# Designing a nanobody against a Desulfovibrionaceae response regulator receiver protein

The target, a response regulator receiver protein: MRILVVEDSNTSRMYLQEILKDVTGKETHIGCAASGEEALEKFEERRLAGKGYNLIFMDIILPGIDGLQTLEKIRDIEQKNQTPEDLKSKAIITTALDDATKASRAFFQCEAISYITKPITVEKIQAELNKFGLI

The starting nanobody (numbered sequentially, not by an antibody scheme): EVQLVESGGGLVQAGGSLRLFCAASGFEVEDNIIAWLRQAPGKRREWVALITQEGKTDYAKSVKDRFTISRDNAKNTVSLQMNSLKPEDTAIYFCAKARLTPTISYRSWGQGTQVTVSS

Co-folded model of the target and the binder:
């Protein structure tokens, strides 16, 4: 499994990394980005290497382009390269509790499969990964 | 049974107006986030507008100030008023609902209604 974590808080990013390593195992590759622009660079780099990300955790609030804009651009990359529907990256939004409009847009425009409210916990991550058969 | 049925599509001249309707059954529109999406031939489905349970609205940049989403709770319908239509607005338009919670995330949508804008 190859996971991209997009989160501008170093502490939050490291914590999510630790959780994902624990619940998905040692063979999981976890890439990290602190901005939408960095996320796009890493997504494209891995795609071109034939080692593209299967799963993305995307914070809505990011410096520069926000998480929704970032995910829209990722979907544009997948469309441009004719990525089969079953091979498209799965996107889980991480968001503050009362950001319902942006979460809804992510589902409709960016084809996110779910969202997780902050604070991130092991239980929330396990529940979502189990729900979609990823663990 | 949950159903969303779109209507009001058709052929219209550029600069014209059209009003789409979404009739809901099996759920209350006021208890859900309701959205309009559209899909042009050969393109992925894109979000157009949404209305939240609280009645807050949001629009895609390409349609802002031209399209208006509204809700009629008594009729259990949502509508999309489309003004100043352009050929690039040609698409199948879908009404969709979502429920967004930390543990339940899903979308449902109807079969769509065709809107064709001629130049």
């Amino acid at each position: 499994m190859r996971i991209l974590v997009v989160e501008d808080s170093n502490t939050s990013r490291m914590y999510l990394q630790e959780i994902l390593k624990d619940v998905t195992g040692k063979e999981t590759h976890i890439g990290c980005a602190a901005s939408g622009e960095e996320a796009l660079e890493k997504f494209e780099e891995r795609r071109l290497a034939g080692k593209g990300y299967n799963l993305i955790f995307m914070d809505i609030i990011l410096p520069g382009i926000d998480g929704l804009q970032t995910l829209e651009k990722i979907r544009d990359i997948e469309q441009k390269n004719q990525t089969p529907e079953d091979l498209k990256s799965k996107a889980i939004i991480t968001t503050a509790l009362d950001d319902a409009t942006k979460a809804s847009r992510a589902f409709f425009q960016c084809e996110a499969i779910s969202y997780i409210t902050k604070p991130i916990t092991v239980e929330k991550i396990q529940a979502e990964l189990n729900k979609f058969g990823l663990i | 049974e949950v159903q969303l049925v779109e209507s009001g599509g058709g052929l219209v001249q550029a600069g014209g107006s059209l009003r789409l309707f979404c009739a809901a059954s099996g759920f209350e529109v006021e208890d859900n986030i309701i959205a309009w999406l559209r899909q042009a031939p050969g393109k992925r489905r894109e979000w157009v507008a949404l209305i939240t349970q609280e009645g807050k609205t949001d629009y895609a940049k390409s349609v802002k100030d031209r399209f208006t989403i509204s809700r009629d709770n008594a009729k259990n319908t949502v509508s999309l008023q489309m003004n100043s239509l352009k050929p690039e607005d040609t698409a199948i338009y879908f009404c969709a609902k979502a429920r967004l919670t930390p543990t339940i995330s899903y979308r449902s949508w109807g079969q769509g209604t065709q809107v064709t804008v001629s130049s």

Every structure and binding effect here comes from computation, not experiment.

## 1. What do lysine in place of Leu100 and tyrosine in place of Thr103 do?

Both swaps lie in the binder's third recognition loop, CDR3. The starting nanobody, our first working design, has no reliable placement on the target, so the old residues have no known partners. Predicted binding stays about the same. The variant cannot be placed reliably either, and neither swap is kept.

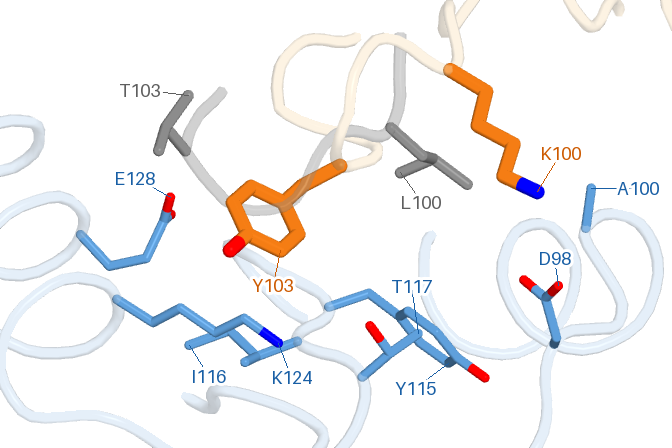
Lys100 and Tyr103 near target Ala100, Tyr115 and Glu128, with the old binder overlaid on the new pose; old side chains are gray, new ones orange and target residues blue. Here and below, any dashes link polar atoms that lie close in one sampled model; only those that persist from model to model count as bonds in the text.

## 2. What about leucine in place of Ile33 and tyrosine in place of Arg107?

These binder residues sit in CDR1 and CDR3, with no contacts that can be assigned. The modelled interaction gets weaker, and the swaps are dropped. With the pose still uncertain, no contact explains the loss.

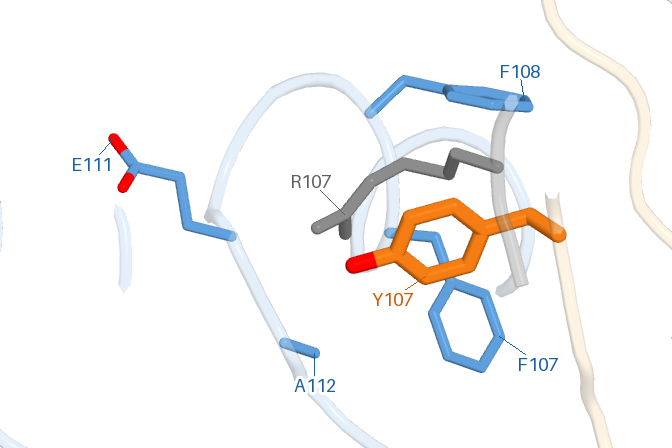
Tyrosine in place of binder Arg107, near target Phe107, Phe108 and Glu111.

## 3. How do proline in place of Asp58 and threonine in place of Arg107 fare?

The binder gives up a charge in CDR2 and another in CDR3, neither with a known partner. This is predicted to diminish binding, so the working design stands. Proline restricts the backbone, but without a dependable pose neither swap can be blamed.

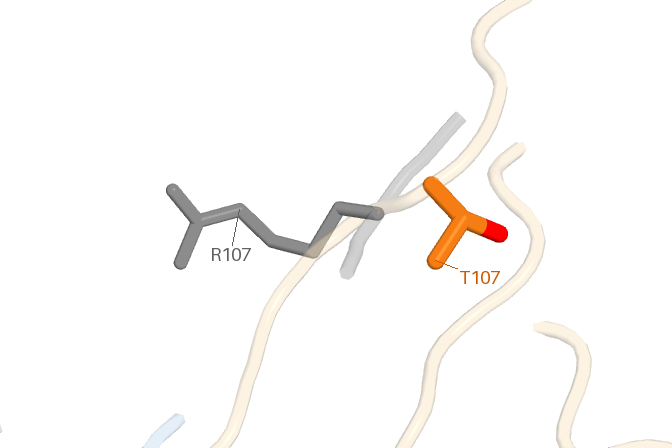
Threonine in place of binder Arg107, with the old binder overlaid on the new pose and no target residue near enough to draw.

## 4. What follows from serine in place of Asp58 and isoleucine in place of Ser105?

The binder's CDR2 loses an acid while CDR3 gains a hydrophobic side chain; what the old residues touch is unknown. The pair is predicted to weaken binding and is set aside. The variant's placement is too doubtful to suggest why.

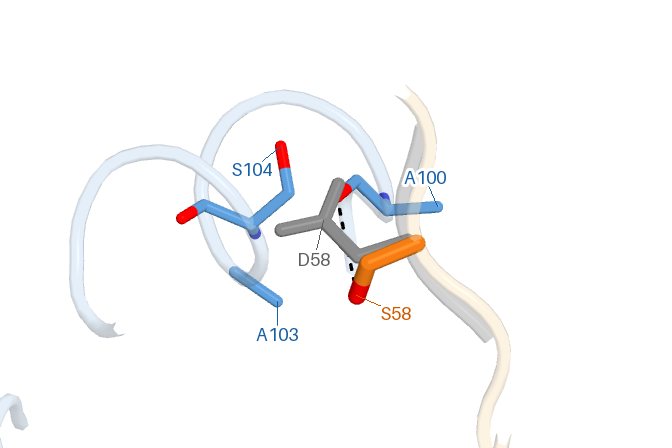
Serine in place of binder Asp58 near target Ala100, Ala103 and Ser104, with the old binder overlaid on the new pose.

## 5. Does alanine in place of Thr101 matter?

This swap trims a binder CDR3 residue with no established contacts. The modelled interaction is essentially unchanged, and threonine stays. The nanobody still has no trustworthy position on the target.

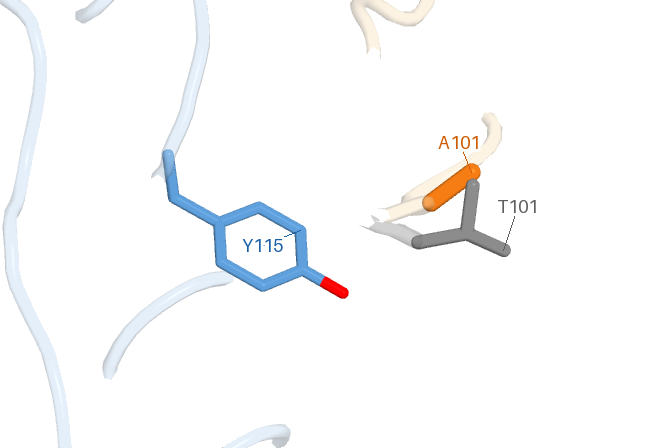
Alanine in place of binder Thr101, beside target Tyr115.

## 6. What happens with isoleucine in place of Thr52?

Binder Thr52, in CDR2, likewise has no assignable partner. The swap is predicted to strengthen binding, and this variant becomes the working design.

A credible pose now emerges, with Ile52 resting against target Ala100 on a helix. Isoleucine keeps threonine's branched shape but trades its hydroxyl for hydrocarbon, which probably suits alanine's methyl group better.

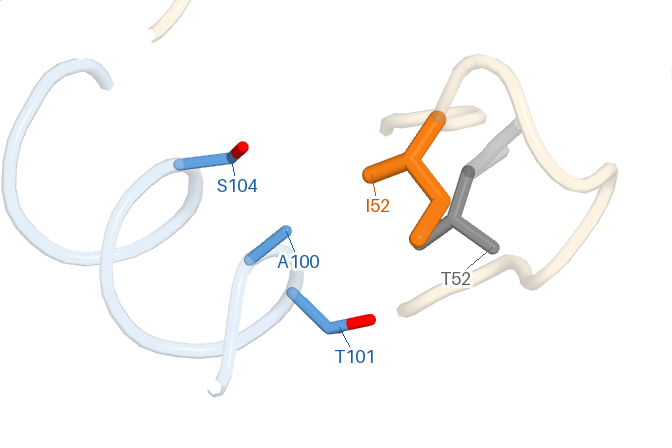
Isoleucine in place of binder Thr52, with target Ala100, Thr101 and Ser104.

## 7. What comes of valine in place of Ile33 and glycine in place of Thr103?

Binder Ile33 lies against target Ser104 and Phe108, while binder Thr103 grazes target Ser114, Glu128 and Lys131. Predicted binding hardly moves, and the working design is unchanged.

Val33 keeps the same partners, and the Gly103 backbone hydrogen-bonds to target Ser114 and Lys131. Losses elsewhere may offset this: binder Arg44 no longer bonds to the backbone of target Glu72, and binder Leu100 leaves target Ala103.

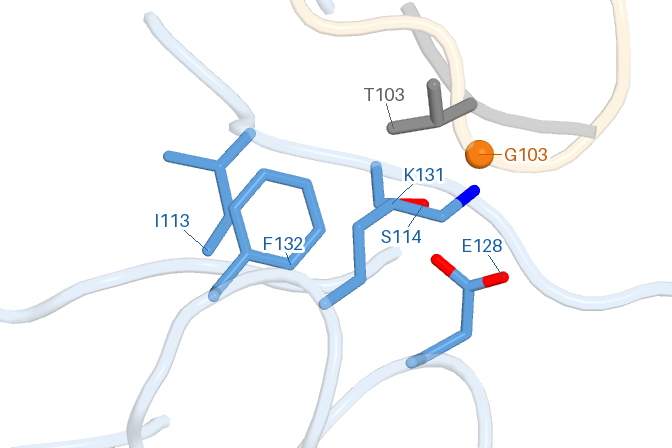
Glycine in place of binder Thr103, near target Ser114, Glu128 and Lys131.

## 8. What if glutamate in place of Tyr106 joins those two swaps?

Valine in place of Ile33 and glycine in place of Thr103 return, alongside a swap of the CDR3 tyrosine that leans on target Phe107 and Phe108. The modelled interaction gets stronger, and all three enter the working design.

Glu106 only brushes target Phe107, Gly103 skims target Lys131, and Val33 keeps its partners; binder Arg44 again loses its hydrogen bond. Glutamate is the only difference from the previous variant, so it accounts for the gain in this setting. The contacts do not show why, though a charged side chain may suit a position that now seems to face water.

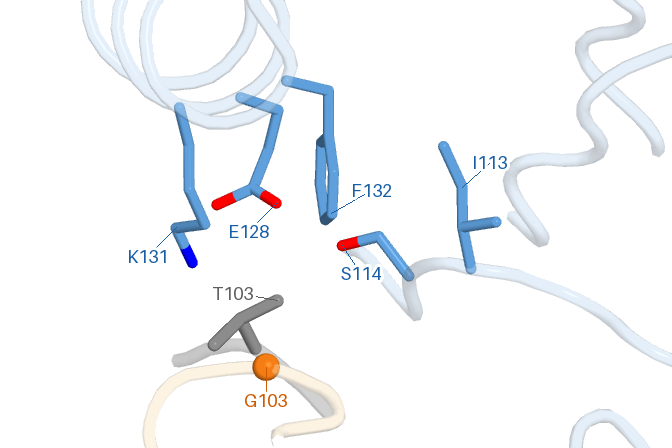
Glycine in place of binder Thr103 in this variant, with target Ser114, Glu128 and Lys131.

## 9. Do serine in place of Ala35 and valine in place of Ala96 change anything?

Binder Ala35, in CDR1, sits against target Phe108, which Ala96 in CDR3 only just reaches. Binding is predicted to stay level, so both alanines remain.

Ser35, Val96 and the binder's framework Leu37 all meet that ring, and binder Pro102 meets target Tyr115. Binder Arg44 moves its salt bridge from target Glu72 to Glu111. Extra contacts alone evidently do not guarantee a predicted gain.

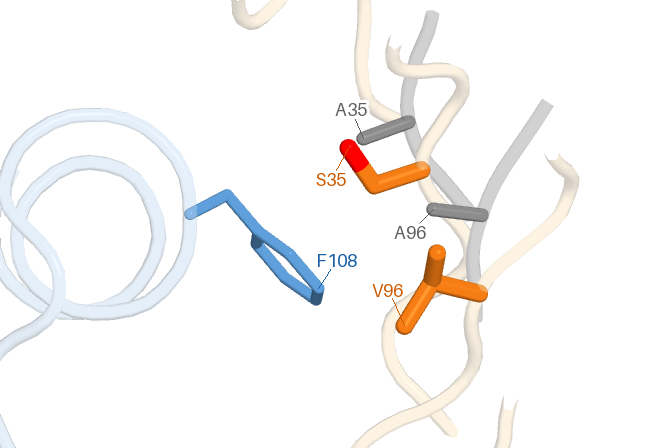
Serine and valine in place of binder Ala35 and Ala96, around target Phe108.

## 10. How about tyrosine in place of Ala98, tyrosine in place of Pro102 and valine in place of Arg107?

In the binder's CDR3, Ala98 contacts target Phe107 and Phe108, Pro102 grazes target Lys131, and Arg107 lies along target Phe107. The modelled interaction gets far weaker, and the variant is discarded.

No reliable pose survives. A rigid tyrosine at 98 may crowd the target's rings, and losing proline may loosen the loop, but the three effects cannot be separated.

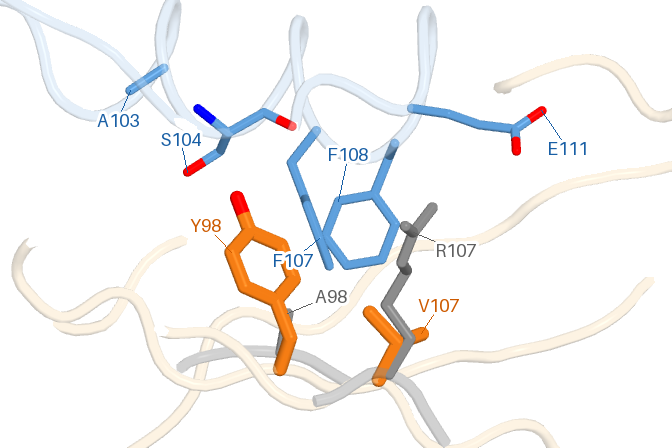
Binder swaps to Tyr98 and Val107, overlaid on the earlier design's pose near target Ser104, Phe107 and Phe108.

## 11. What do tyrosine in place of Val33 and phenylalanine in place of Ile104 bring?

Binder Val33 touches target Ser104 and Phe108, and Ile104 in CDR3 touches target Phe107. The swaps are predicted to diminish binding sharply, and neither is kept. The nanobody can no longer be placed with confidence, perhaps because one or both rings are too bulky to fit against the helix.

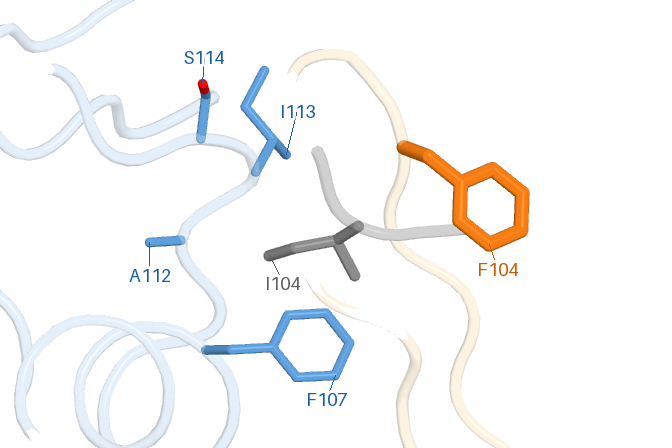
Phenylalanine in place of binder Ile104, overlaid on the earlier design's pose near target Phe107, Ile113 and Ser114.

## 12. What is the effect of asparagine in place of both Leu50 and Asp58?

In the binder's CDR2, Leu50 rests on target Ser104 and Arg105, while Asp58 lies against that arginine and forms a salt bridge with it. Predicted binding weakens, so the working design stands.

The pose becomes uncertain. Asparagine offers neither leucine's hydrophobic surface nor aspartate's charge, and either loss could be responsible.

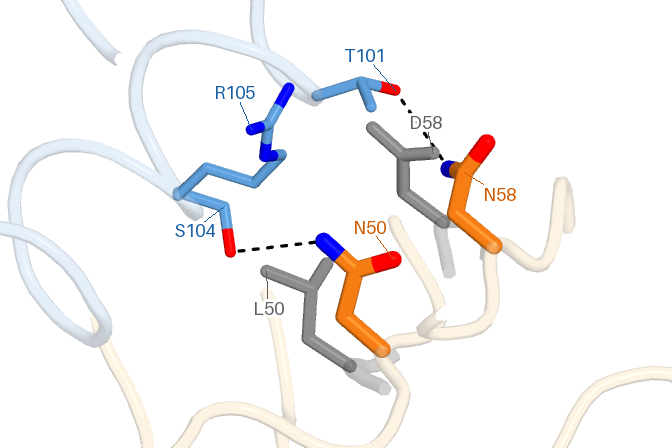
Asparagines in place of binder Leu50 and Asp58, with target Thr101, Ser104 and Arg105.

## 13. Where do leucine in place of Ala98 and isoleucine in place of Arg107 lead?

Binder Ala98 meets target Phe107 and Phe108, and binder Arg107 meets the first of those rings. Together the swaps are predicted to boost binding, and both join the working design.

Leu98 touches both rings plus target Ser104, while Ile107 settles on target Phe108. Binder Leu37 also reaches Phe108, binder Leu100 reaches target Ala100, and binder Arg44 switches its salt bridge from target Glu72 to Glu111. Binder Val33 and Asp58 lose their packing against target Phe108 and Arg105, respectively. Aliphatic side chains probably enclose the two phenylalanines more snugly, though neither swap can be credited alone.

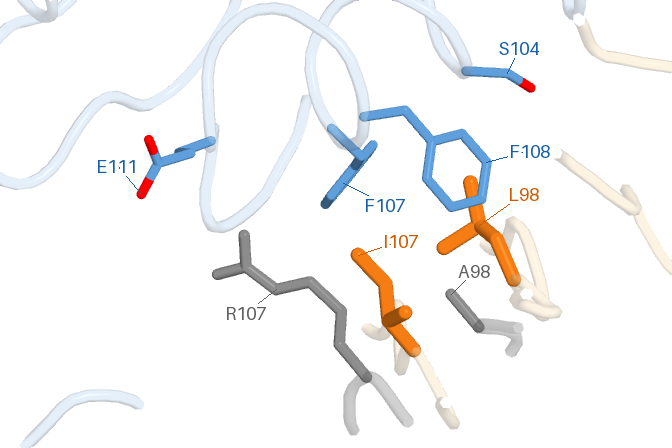
Leucine and isoleucine in place of binder Ala98 and Arg107, with target Ser104, Phe107 and Phe108.

## 14. What about asparagine in place of Lys56, valine in place of Asp58 and isoleucine in place of Leu100?

In CDR2, Lys56 brushes target Thr101, while Asp58 rests on it and pairs with target Arg105. Binder Leu100 nestles among target Ala100, Ala103, Phe107 and Tyr115. The modelled interaction gets much weaker, and the swaps are rejected.

Asn56 has no stable partner, Val58 keeps only target Thr101, and Ile100 keeps only the two alanines. Binder Val33 and Leu50 also lose contact with the helix. The missing salt bridge and isoleucine's branching nearer the backbone are both plausible causes.

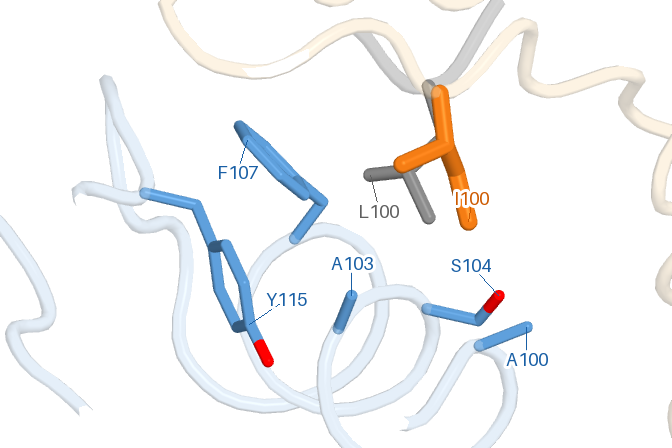
Isoleucine in place of binder Leu100, among target Ala100, Ala103, Phe107 and Tyr115.

## 15. How do methionine in place of Ala96 and phenylalanine in place of Ile107 fare?

Both binder residues currently touch target Phe108. Enlarging them is predicted to weaken binding, so neither swap is carried forward.

Both new side chains still meet that ring, and the new phenylalanine also reaches target Phe107. Binder Val33, Ile52 and Lys56 gain contacts, but binder Asp58, Leu100 and Pro102 lose theirs with target Thr101, Ala103 and Tyr115, respectively. The added bulk may shift how the nanobody sits.

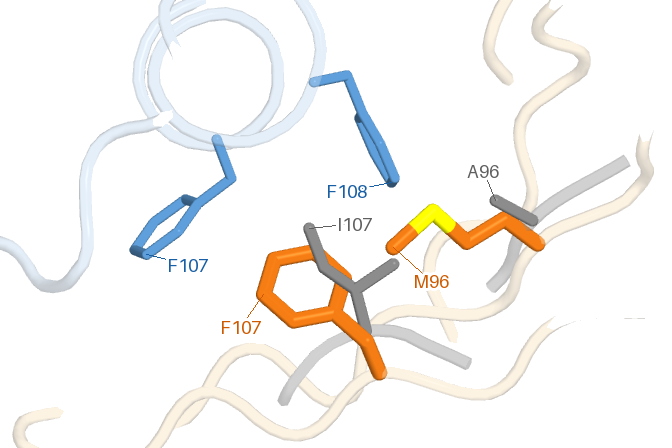
Methionine and phenylalanine in place of binder Ala96 and Ile107, beside target Phe107 and Phe108.

## 16. What happens with arginine in place of Ile52 and histidine in place of Gly103?

Binder Ile52 rests on target Ala100. The backbone of binder Gly103 now hydrogen-bonds to target Lys131 and to the backbone of Tyr115, on a target strand. Predicted binding falls steeply, and the working design is retained.

Arg52 keeps its Ala100 contact and bonds to target Thr101, but His103 holds only the Lys131 bond. Binder Arg44 gains contacts, while binder Trp47 leaves target Phe108 and binder Val33 and Leu50 leave target Ser104. Glycine may let the loop pair with the strand more easily, although the long arginine could also disturb the fit.

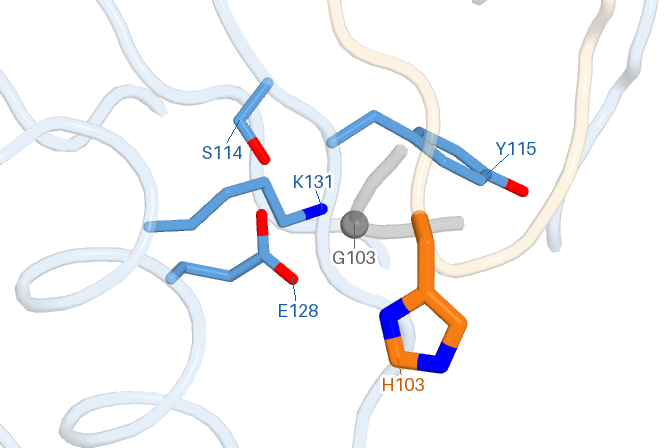
Histidine in place of binder Gly103, near target Ser114, Tyr115 and Lys131.

## 17. What follows from valine in place of Thr101 and aspartate in place of Ile104?

Both CDR3 residues make only glancing contact, Thr101 with target Tyr115 and Ile104 with target Ser114 and Lys131. The pair is predicted to strengthen binding and enters the working design.

Val101 still only grazes the tyrosine, whereas Asp104 forms a salt bridge with target Lys131. That charge pairing is the likelier explanation, though no variant isolates it.

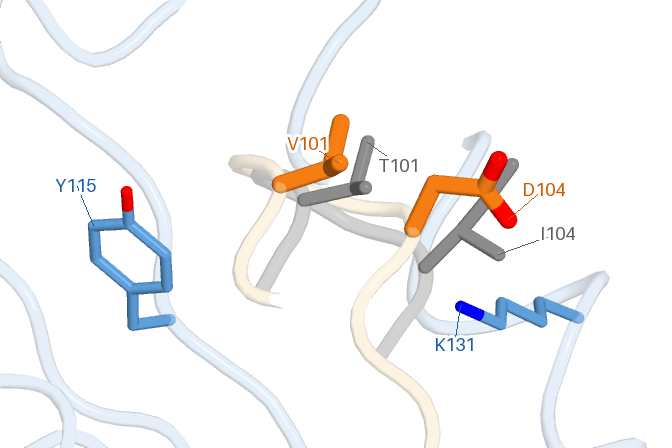
Valine and aspartate in place of binder Thr101 and Ile104, with target Tyr115 and Lys131.

## 18. What do threonine in place of Leu100 and isoleucine in place of Val101 do?

Binder Leu100 contacts target Ala100, Ala103, Phe107 and Tyr115, and binder Val101 skims that tyrosine. The modelled interaction gets weaker, and both swaps are dropped.

Thr100 scarcely reaches target Tyr115, Ile101 finds no lasting contact, and binder Gly103 loses its backbone bond to the strand. Threonine is probably too short and polar to fill leucine's niche, though isoleucine may contribute to the loss.

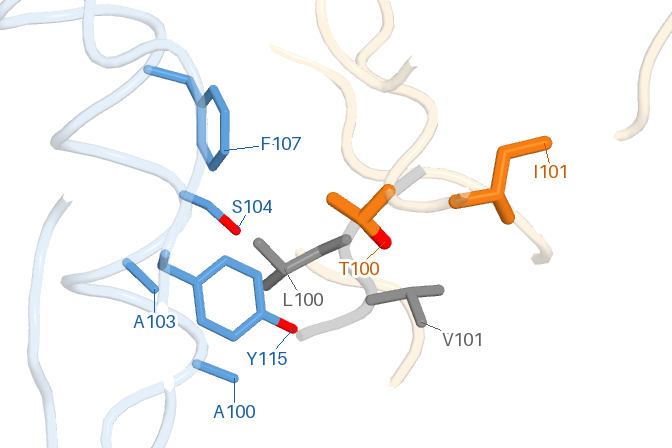
Threonine and isoleucine in place of binder Leu100 and Val101, with target Ala100, Ala103, Phe107 and Tyr115.

## What this target wants from a binder

The best design overall is variant 17: EVQLVESGGGLVQAGGSLRLFCAASGFEVEDNVIAWLRQAPGKRREWVALIIQEGKTDYAKSVKDRFTISRDNAKNTVSLQMNSLKPEDTAIYFCAKLRLVPGDSEISWGQGTQVTVSS

It carries Val33, Ile52, Leu98, Val101, Gly103, Asp104, Glu106 and Ile107. It is predicted to bind far more strongly than the starting nanobody, with moderate confidence in the modelled interface.

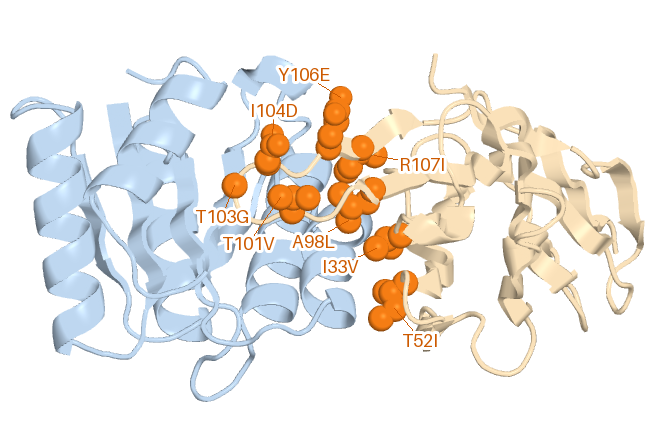
The whole final complex, with the target pale blue, the binder pale orange and side chains that differ from the start as orange spheres.

The predictions favor a hydrophobic cradle around target Phe107 and Phe108. Binder Leu98 and Ile107 supply aliphatic surface, supported by small residues at 35 and 96 and by framework Leu37 and Trp47. Nearby, binder Ile52 covers target Ala100, and binder Leu100 spans from that helix to target Tyr115.

Around this core, they favor complementary charges: binder Asp58 with target Arg105, binder Asp104 with target Lys131, and binder Arg44 with target Asp76 and Glu111. Glycine suits binder position 103, where the backbone pairs with target Tyr115, and glutamate is preferred to tyrosine at 106.

The warnings come from combined swaps, so each is tentative. On the binder, the predictions argue against aromatic rings at 33, 98, 102, 104 and 107, short polar residues at 50 and 100, isoleucine at 100, arginine at 52, histidine at 103, and removing the negative charge at 58.